The site on putative nitrilotriacetate monooxygenase component B from Alphaproteobacteria posed a problem of mixed chemistry. Its strands present valines, isoleucines and aromatic rings beside histidine and glutamine, and a neighbouring loop adds polar and charged groups. A helical minibinder of 93 residues had to cover the nonpolar surface while leaving the polar groups with partners or access to water.

Target sequence: MNKHPDFDREGECDFSKNLRQALRGTVVNVALLTTRDHSGGFHGLAVTTAVPFSTHRPAIIVAVNNHASAFPAIRDSGYFCLNQITTNDIDLLDRFCRSDKRASRFTSDRWVEGMHGLPYLAGATTCFFCDVQQAYAHEDQTVFIGKIDGVRLGHRCPETPEDPLIWLNGGAAKLARREIA

Starting binder: GESVEERRRRLNRLLERIDPRNGSSFVSVLEKIRSELRAVSSSDSEQKELLKSKAAEVAFMAMAYAAQKNGDSEDDDEVDLKFLDALLDIFSQ

The predicted pose of the binder on its target:
């Protein structure tokens, strides 16, 4: 009895097993996208689709699911902050990935108000403060193009540079580092 | 002219030819979409929405590739600017 090899999750090398290994090997940066609604409420979500662009026309392109609780606030305010997080922020990432933890997302003193009144993460590697220039809804997602109006560089330890938070093997990870003389 | 379904099939074939390792290939497709969008009658909303939708698909492809290529290229500023300019223009229509 030889099962279809492409989808045998417990058998020899097959398509399904190889696909899972390939996807687990994909490195994806994780960031927290945060905003403020017109009543002053803070909203946010974790994203893996944000791409910053050059200093000549500094912009971020990001895709946001239309059903995310933060989506109306981003659309209506026209502003967002992209917070690049580190492995030190895994607890916070968990809060932003789970809807049942939504009420606790902004309750710590780690959040500070910055440009455009946007909440930014004090410990983030980098915060980009963005003004939405265009948006386009495509299926259940909207692509936002935000002009970067401000950049805040976070605190860094000179002896141990912080690693970006990346998604690898179905979980959070960090890049390997070399010692530099 | 070209029906919406004929254009959709042609644009799908164009998207299939994108080389994700070559940022210029993304720009080339967006520039063609932008050119076609400018040529479509302002009253032909179905053709315009198809073209904008395909530009969004190109943008999703480019974002997925960019997220995977950390530290790959340092000399993409001109390509990035052209990509951004085309996308902004297309979505503003």
């Amino acid at each position: 009895m030889n099962k279809h090899p492409d989808f045998d999750r417990e058998g020899e090398c097959d398509f399904s097993k190889n696909l899972r290994q390939a996807l687990r090997g994909t490195v994806v940066n994780v960031a927290l996208l945060t905003t403020r609604d017109h009543s002053g409420g803070f909203h946010g979500l974790a994203v893996t689709t944000a791409v910053p662009f050059s200093t000549h026309r500094p912009a971020i392109i990001v895709a946001v699911n239309n059903h995310a609780s933060a989506f109306p606030a981003i659309r209506d305010s026209g502003y967002f902050c992209l917070n690049q997080i580190t492995t030190n922020d895994i607890d916070l990432l968990d809060r932003f990935c789970r809807s049942d933890k939504r009420a606790s997302r902004f309750t710590s003193d780690r959040w500070v108000e910055g440009m455009h009144g946007l909440p930014y993460l004090a410990g983030a590697t980098t915060c980009f403060f963005c003004d939405v220039q265009q948006a386009y809804a495509h299926e259940d997602q909207t692509v936002f193009i935000g002009k970067i109006d401000g950049v805040r560089l976070g605190h860094r330890c000179p002896e141990t540079p912080e690693d970006p938070l990346i998604w690898l093997n179905g979980g959070a990870a960090k890049l390997a580092r070399r010692e530099i003389a | 002219g070209e029906s919406v379904e004929e254009r959709r099939r042609r644009l799908n074939r164009l998207l299939e030819r994108i080389d994700p390792r070559n940022g210029s290939s993304f720009v080339s497709v967006l520039e063609k979409i932008r050119s076609e969008l400018r040529a479509v009658s302002s009253s032909d909303s179905e053709q315009k929405e198809l073209l904008k939708s395909k530009a969004a698909e190109v943008a999703f492809m480019a974002m997925a590739y960019a997220a995977q290529k950390n530290g790959d290229s340092e000399d993409d500023d001109e390509v990035d600017l052209k990509f951004l300019d085309a996308l902004l223009d297309i979505f503003s229509q």

Nothing here was measured; every structure and outcome is a computed prediction.

## Candidate 1: Asp77Glu

Binder Asp77, in helix 4, only grazed target Ser54. Lengthening it to glutamate sharply decreased predicted affinity. No reliable binding pose emerged, and the faint original contact did not explain so large a loss.

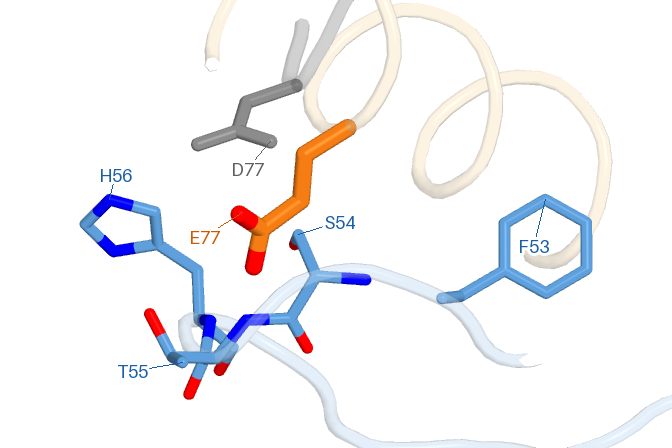
Asp77Glu overlaid on the earlier pose, with the old side chain gray, the new one orange, and target Phe53, Ser54, Thr55 and His56 blue. The close-ups each come from a single predicted structure, whose polar contacts are dashed; the description keeps to bonds found in a majority of the models.

## Candidate 2: Asp77Arg

The same aspartate beside target Ser54 became arginine. This was a much poorer predicted binder, with no dependable placement. A positive charge near target Arg57 may have been unfavorable.

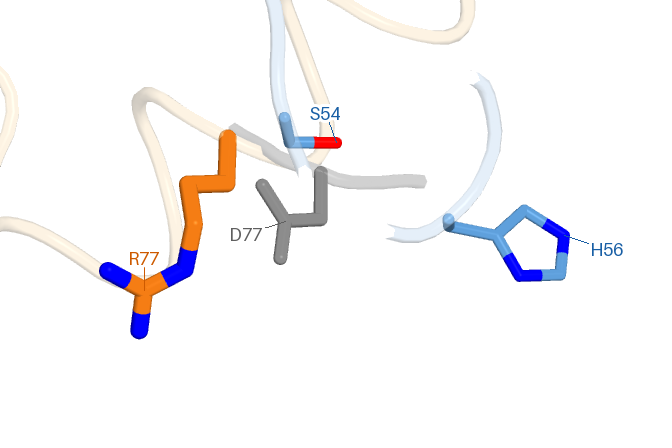
Asp77Arg with target Ser54 and His56.

## Candidate 3: Leu81Met

Methionine replaced Leu81 of helix 4, which lay against target His56 and Arg57. Predicted affinity fell steeply, and the binding geometry became uncertain. Branched leucine probably fitted this loop better than a flexible, unbranched chain.

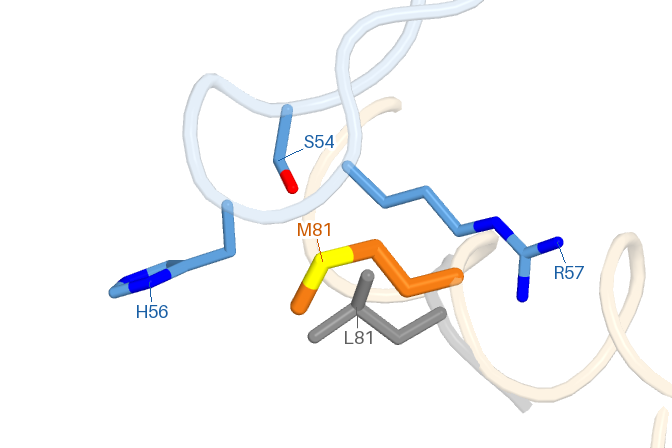
Leu81Met overlaid on the earlier pose, near target His56 and Arg57.

## Candidate 4: Asn70Leu

Asn70, in a binder loop, hydrogen-bonded to target Asn29. Substituting leucine was expected to hurt badly, and the complex could not be modelled with confidence. Leucine cannot make that bond, and it may also have disturbed the loop's shape.

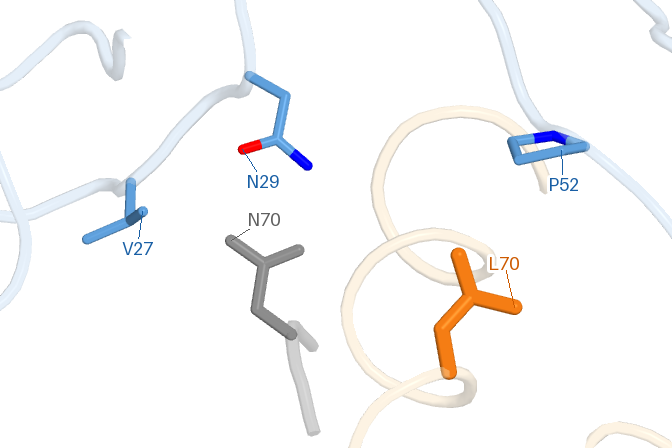
Asn70Leu overlaid on the earlier pose, near target Val27, Asn29 and Pro52.

## Candidate 5: Phe60Lys

Lysine replaced Phe60 of helix 3, whose ring sat among target Ala63, His138, Gln141 and Val143. The result was a far poorer predicted binder without a settled pose. Trading a broad aromatic surface for a partly buried charge was the likely cost.

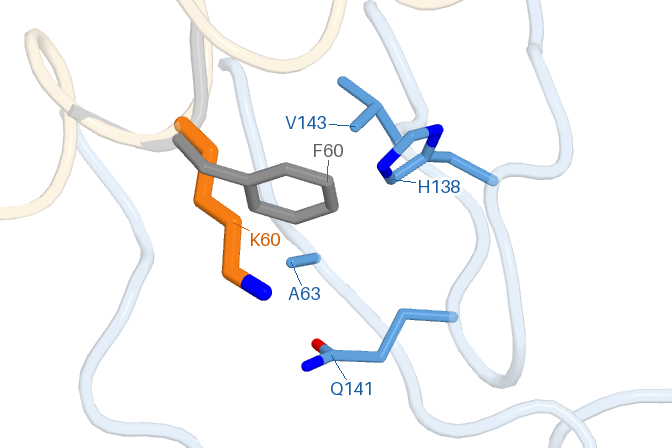
Phe60Lys overlaid on the earlier pose, among target Ala63, His138, Gln141 and Val143.

## Candidate 6: Phe91Leu

Phe91, near the binder's C terminus, covered target Gln134, Tyr136, Val143 and Ile145. With leucine there, predicted affinity decreased greatly and no convincing complex formed. The smaller side chain probably could not span this patch.

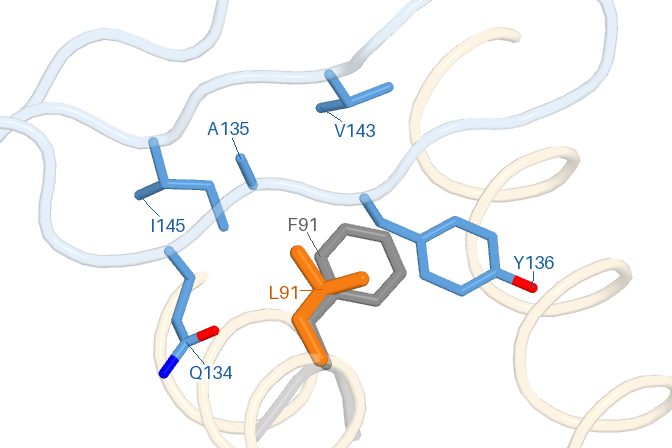
Phe91Leu overlaid on the earlier pose, against target Gln134, Tyr136, Val143 and Ile145.

## Candidate 7: Ser53Thr

Ser53 of helix 3 hydrogen-bonded to target His138 and, through its backbone, to target Tyr136. Threonine made a poorer predicted binder. It kept the backbone bond and added another to Tyr136, but merely rested against His138. The pose shifted, and binder Met63 reached target Thr49. Accommodating the extra methyl group may have cost more than the new contacts returned.

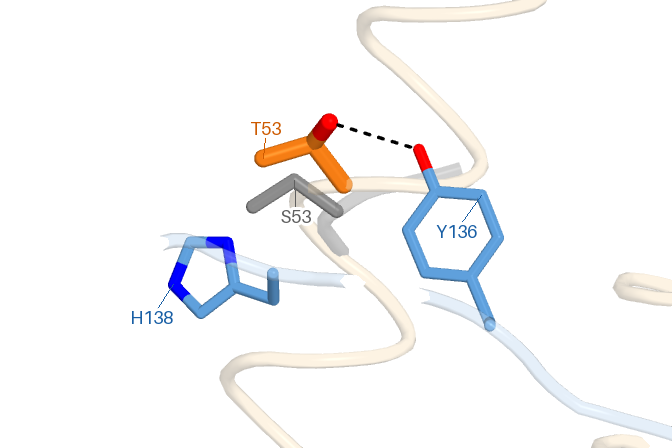
Ser53Thr with target Tyr136 and His138.

## Candidate 8: Leu88Ile

Leu88 of helix 4 contacted target Gln134 and Ile145. Its isomer isoleucine was expected to hurt severely, leaving the binder's position unresolved. Branching closer to the backbone plausibly spoiled the fit, and it also suits helices less well.

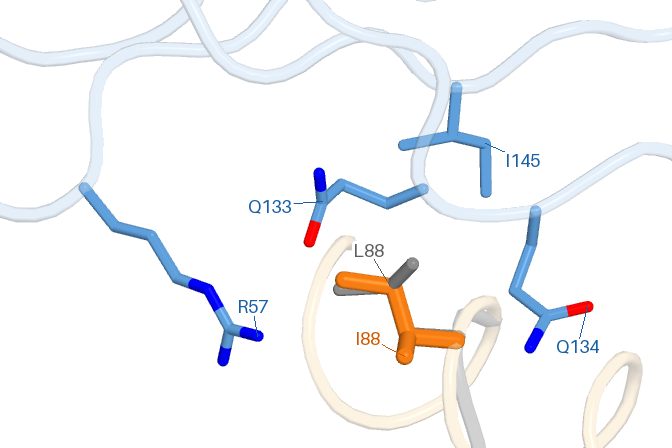
Leu88Ile overlaid on the earlier pose, near target Gln134 and Ile145.

## Candidate 9: Leu84Ala

Alanine replaced Leu84, which reached from helix 4 to target Arg57, Ala59 and Ile61. A large decrease in predicted affinity followed, with no trustworthy pose. The truncation probably left a gap in the nonpolar interface.

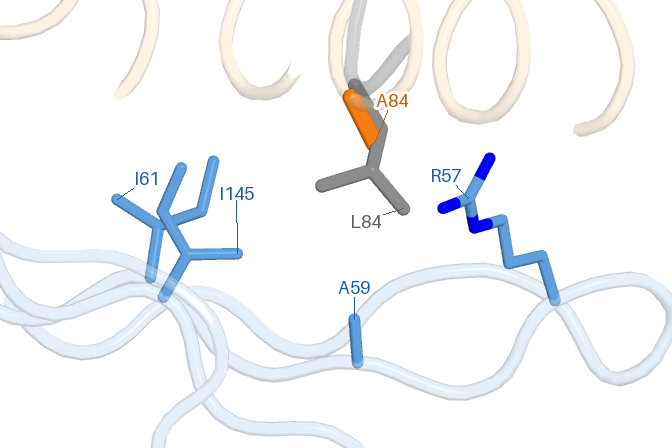
Leu84Ala overlaid on the earlier pose, near target Arg57, Ala59 and Ile61.

## Candidate 10: Lys52Leu

Lys52 of helix 3 lay against target Tyr136. Leucine here gave a much poorer predicted binder that could not be placed reliably. Lysine's long chain and positive charge may both have suited the aromatic ring. The starting design remained the running best.

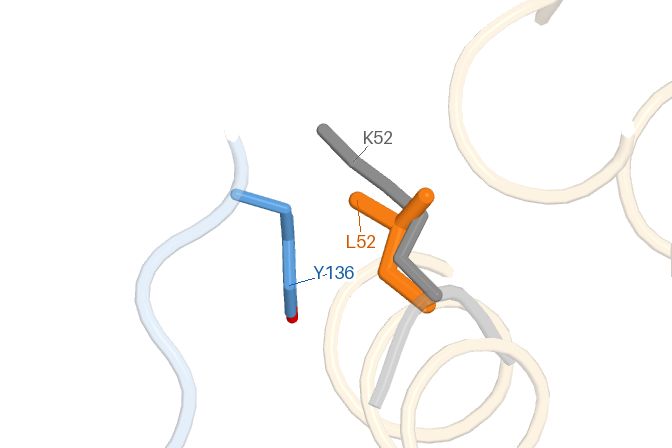
Lys52Leu overlaid on the earlier pose, beside target Tyr136.

## Candidate 11: Phe60Tyr

This substitution added a hydroxyl to binder Phe60, the ring touching target Ala63, His138, Gln141 and Val143. Predicted affinity increased, and the candidate became the running best. Tyr60 leaned on target His138 and Val143, so added packing did not explain the gain. The hydroxyl may have suited the polar edge of this patch.

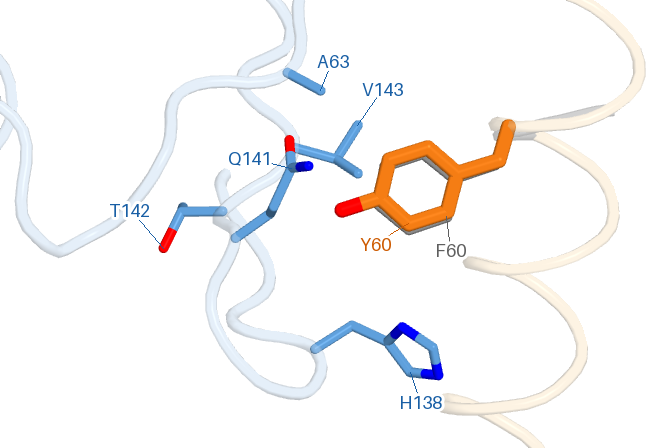
Phe60Tyr with target Ala63, His138, Gln141 and Val143.

## Candidate 12: Leu88Lys

With Tyr60 retained, lysine replaced binder Leu88 over target Gln134 and Ile145. Predicted affinity dropped far below that of the running best, and the pose was uncertain. Like isoleucine, lysine probably failed to reproduce leucine's fit, and it brought a charge toward nonpolar surface.

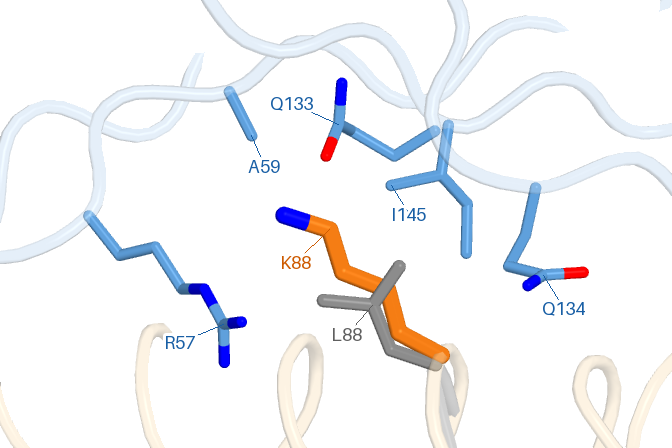
Leu88Lys overlaid on the earlier pose, near target Arg57, Gln134 and Ile145.

## Candidate 13: Met63Phe

Met63 of helix 3 nestled against target Val51, Ile61 and Val62. Phenylalanine was expected to hurt greatly, and no clear binding mode remained. A rigid ring may have been too bulky where methionine could bend to fit.

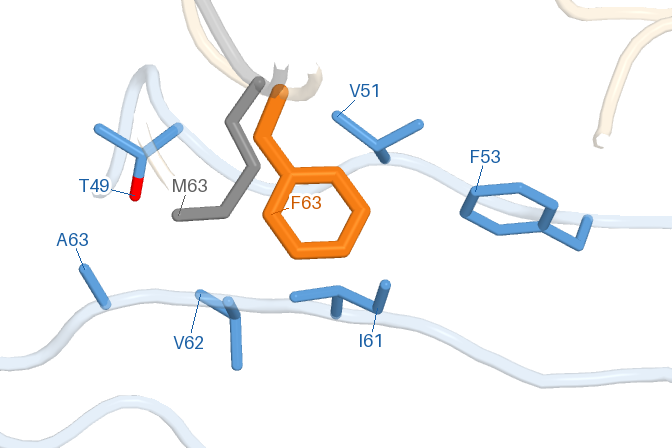
Met63Phe overlaid on the earlier pose, among target Val51, Ile61 and Val62.

## Candidate 14: Ala62Met

Ala62 of helix 3 had no consistent contact with the target. Methionine made a better predicted binder and joined Tyr60 in the running best. It only brushed target Phe53, but neighbouring binder Met63 gained contacts with target Thr49 and Ala63. The benefit may therefore have been indirect, through the seating of the helix.

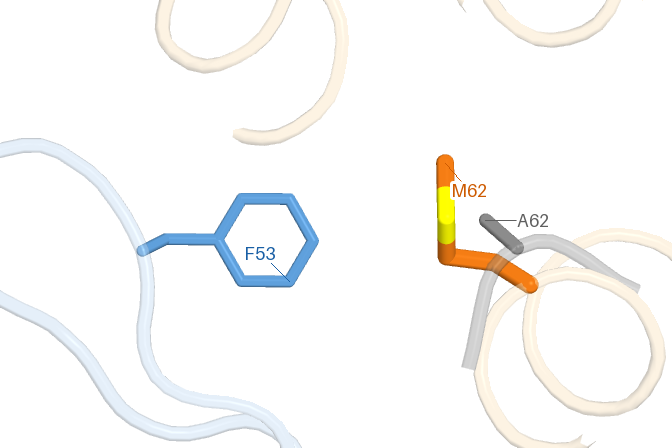
Ala62Met beside target Phe53.

## Candidate 15: Asp77Glu

Glutamate again replaced binder Asp77, which now lightly touched target Ser54 and Thr55. On this background the substitution was expected to help, and it was carried forward. Glu77 rested on target Thr55 and hydrogen-bonded to both the backbone and side chain of target His56. Binder Leu81 also reached Thr55, while binder Phe83 lost contact with target Ile61.

The extra methylene apparently brought the carboxylate within reach of the loop. Since the same substitution fared badly in candidate 1, its value seemed to depend on Tyr60, Met62 or both.

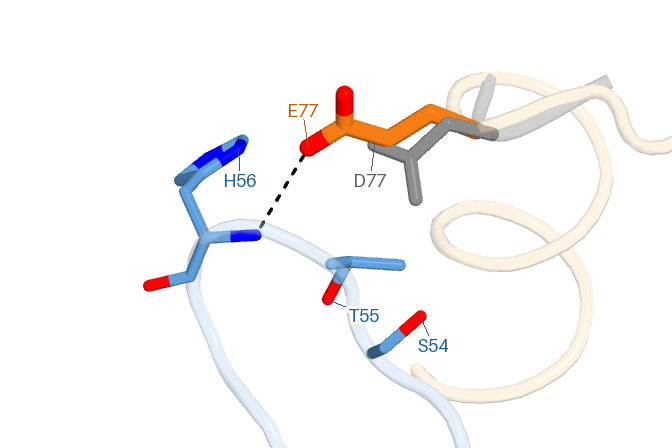
Asp77Glu with target Ser54, Thr55 and His56.

## Candidate 16: Tyr60Phe

In the running best, binder Tyr60 contacted target Ala63, His138 and Val143, and hydrogen-bonded to the backbone and side chain of His138. Returning to phenylalanine greatly decreased predicted affinity. The ring kept those neighbours and added target Gln141, but the hydrogen bonds vanished.

Elsewhere, binder Glu77 lost its bond to the target His56 side chain and binder Leu81 left target Thr55, although binder Leu84 gained target Arg57. The hydroxyl probably helped to position the wider interface.

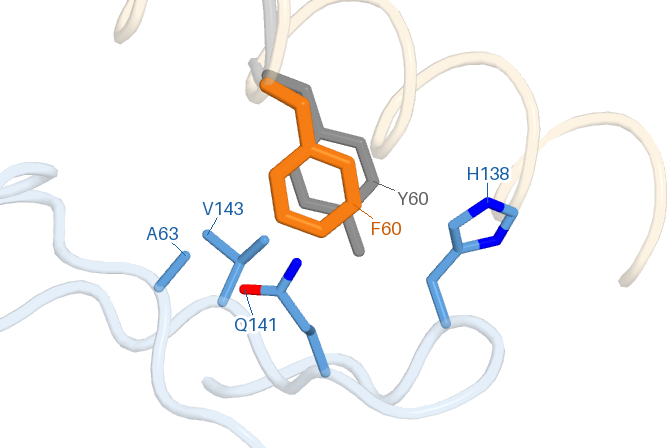
Tyr60Phe with target Ala63, His138, Gln141 and Val143.

## Candidate 17: Leu88Ile

Isoleucine replaced Leu88 in the running best, where it still touched target Gln134 and Ile145. This was again a far poorer predicted binder. Ile88 kept only Ile145. Binder Tyr60 lost its bond to the target His138 backbone, and binder Leu81 and Phe83 lost target Thr55 and Phe53, respectively. New contacts from binder Leu84 to target Arg57 and Ile61 did not compensate. The altered branching likely changed how helix 4 sat on the strands.

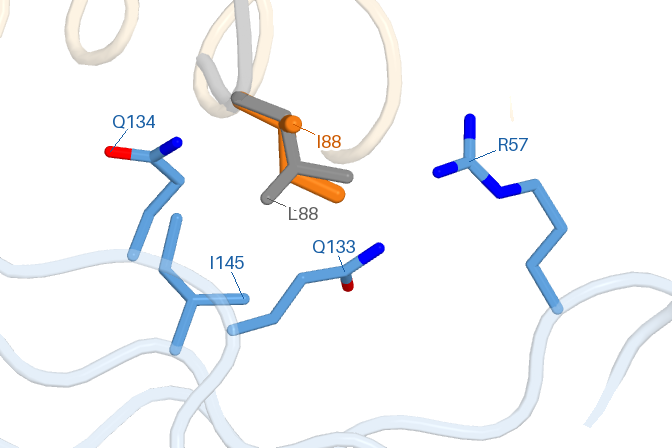
Leu88Ile with target Arg57, Gln133, Gln134 and Ile145.

## The overall best

Candidate 15, carrying Phe60Tyr + Ala62Met + Asp77Glu, ranked highest and was a far better predicted binder than the start.

Final binder: GESVEERRRRLNRLLERIDPRNGSSFVSVLEKIRSELRAVSSSDSEQKELLKSKAAEVAYMMMAYAAQKNGDSEDDEEVDLKFLDALLDIFSQ

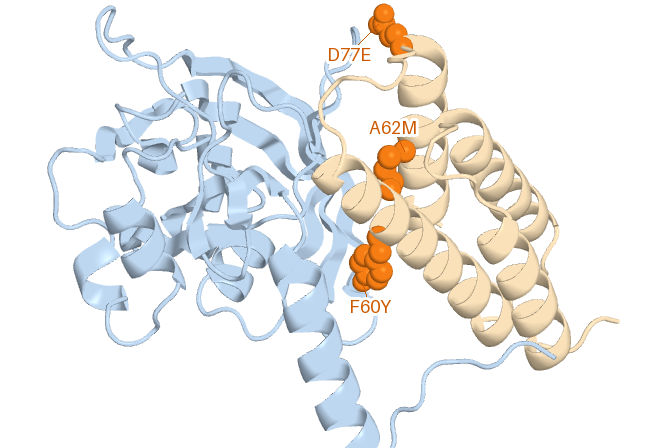
The final complex, with the target pale blue, the binder pale orange, and the side chains of Phe60Tyr + Ala62Met + Asp77Glu as orange spheres.

## What the predictions favored

The predictions favored closely fitted nonpolar side chains over the target's strands: flexible methionine at binder position 63, leucines at 84 and 88, and phenylalanine at 91. Position 60 did best with tyrosine, which combined aromatic packing with hydrogen bonds to target His138. Methionine was preferred to alanine at 62 despite little direct contact.

At the target's loop, binder Leu81 supplied packing and binder Asp85, never varied, formed a salt bridge with target Arg57. Glutamate at 77 bonded to target His56, but was favored only in the design carrying Tyr60 and Met62. Binder Lys52 and Ser53, beside target Tyr136, and binder Asn70 each outranked the one alternative tried.

The predictions disfavored lysine at binder positions 60 and 88, arginine at 77, smaller side chains at 84 and 91, and phenylalanine at 63. Even conservative replacements of leucine at 81 and 88 were costly, suggesting that this surface needs the right side-chain shape as well as hydrophobicity.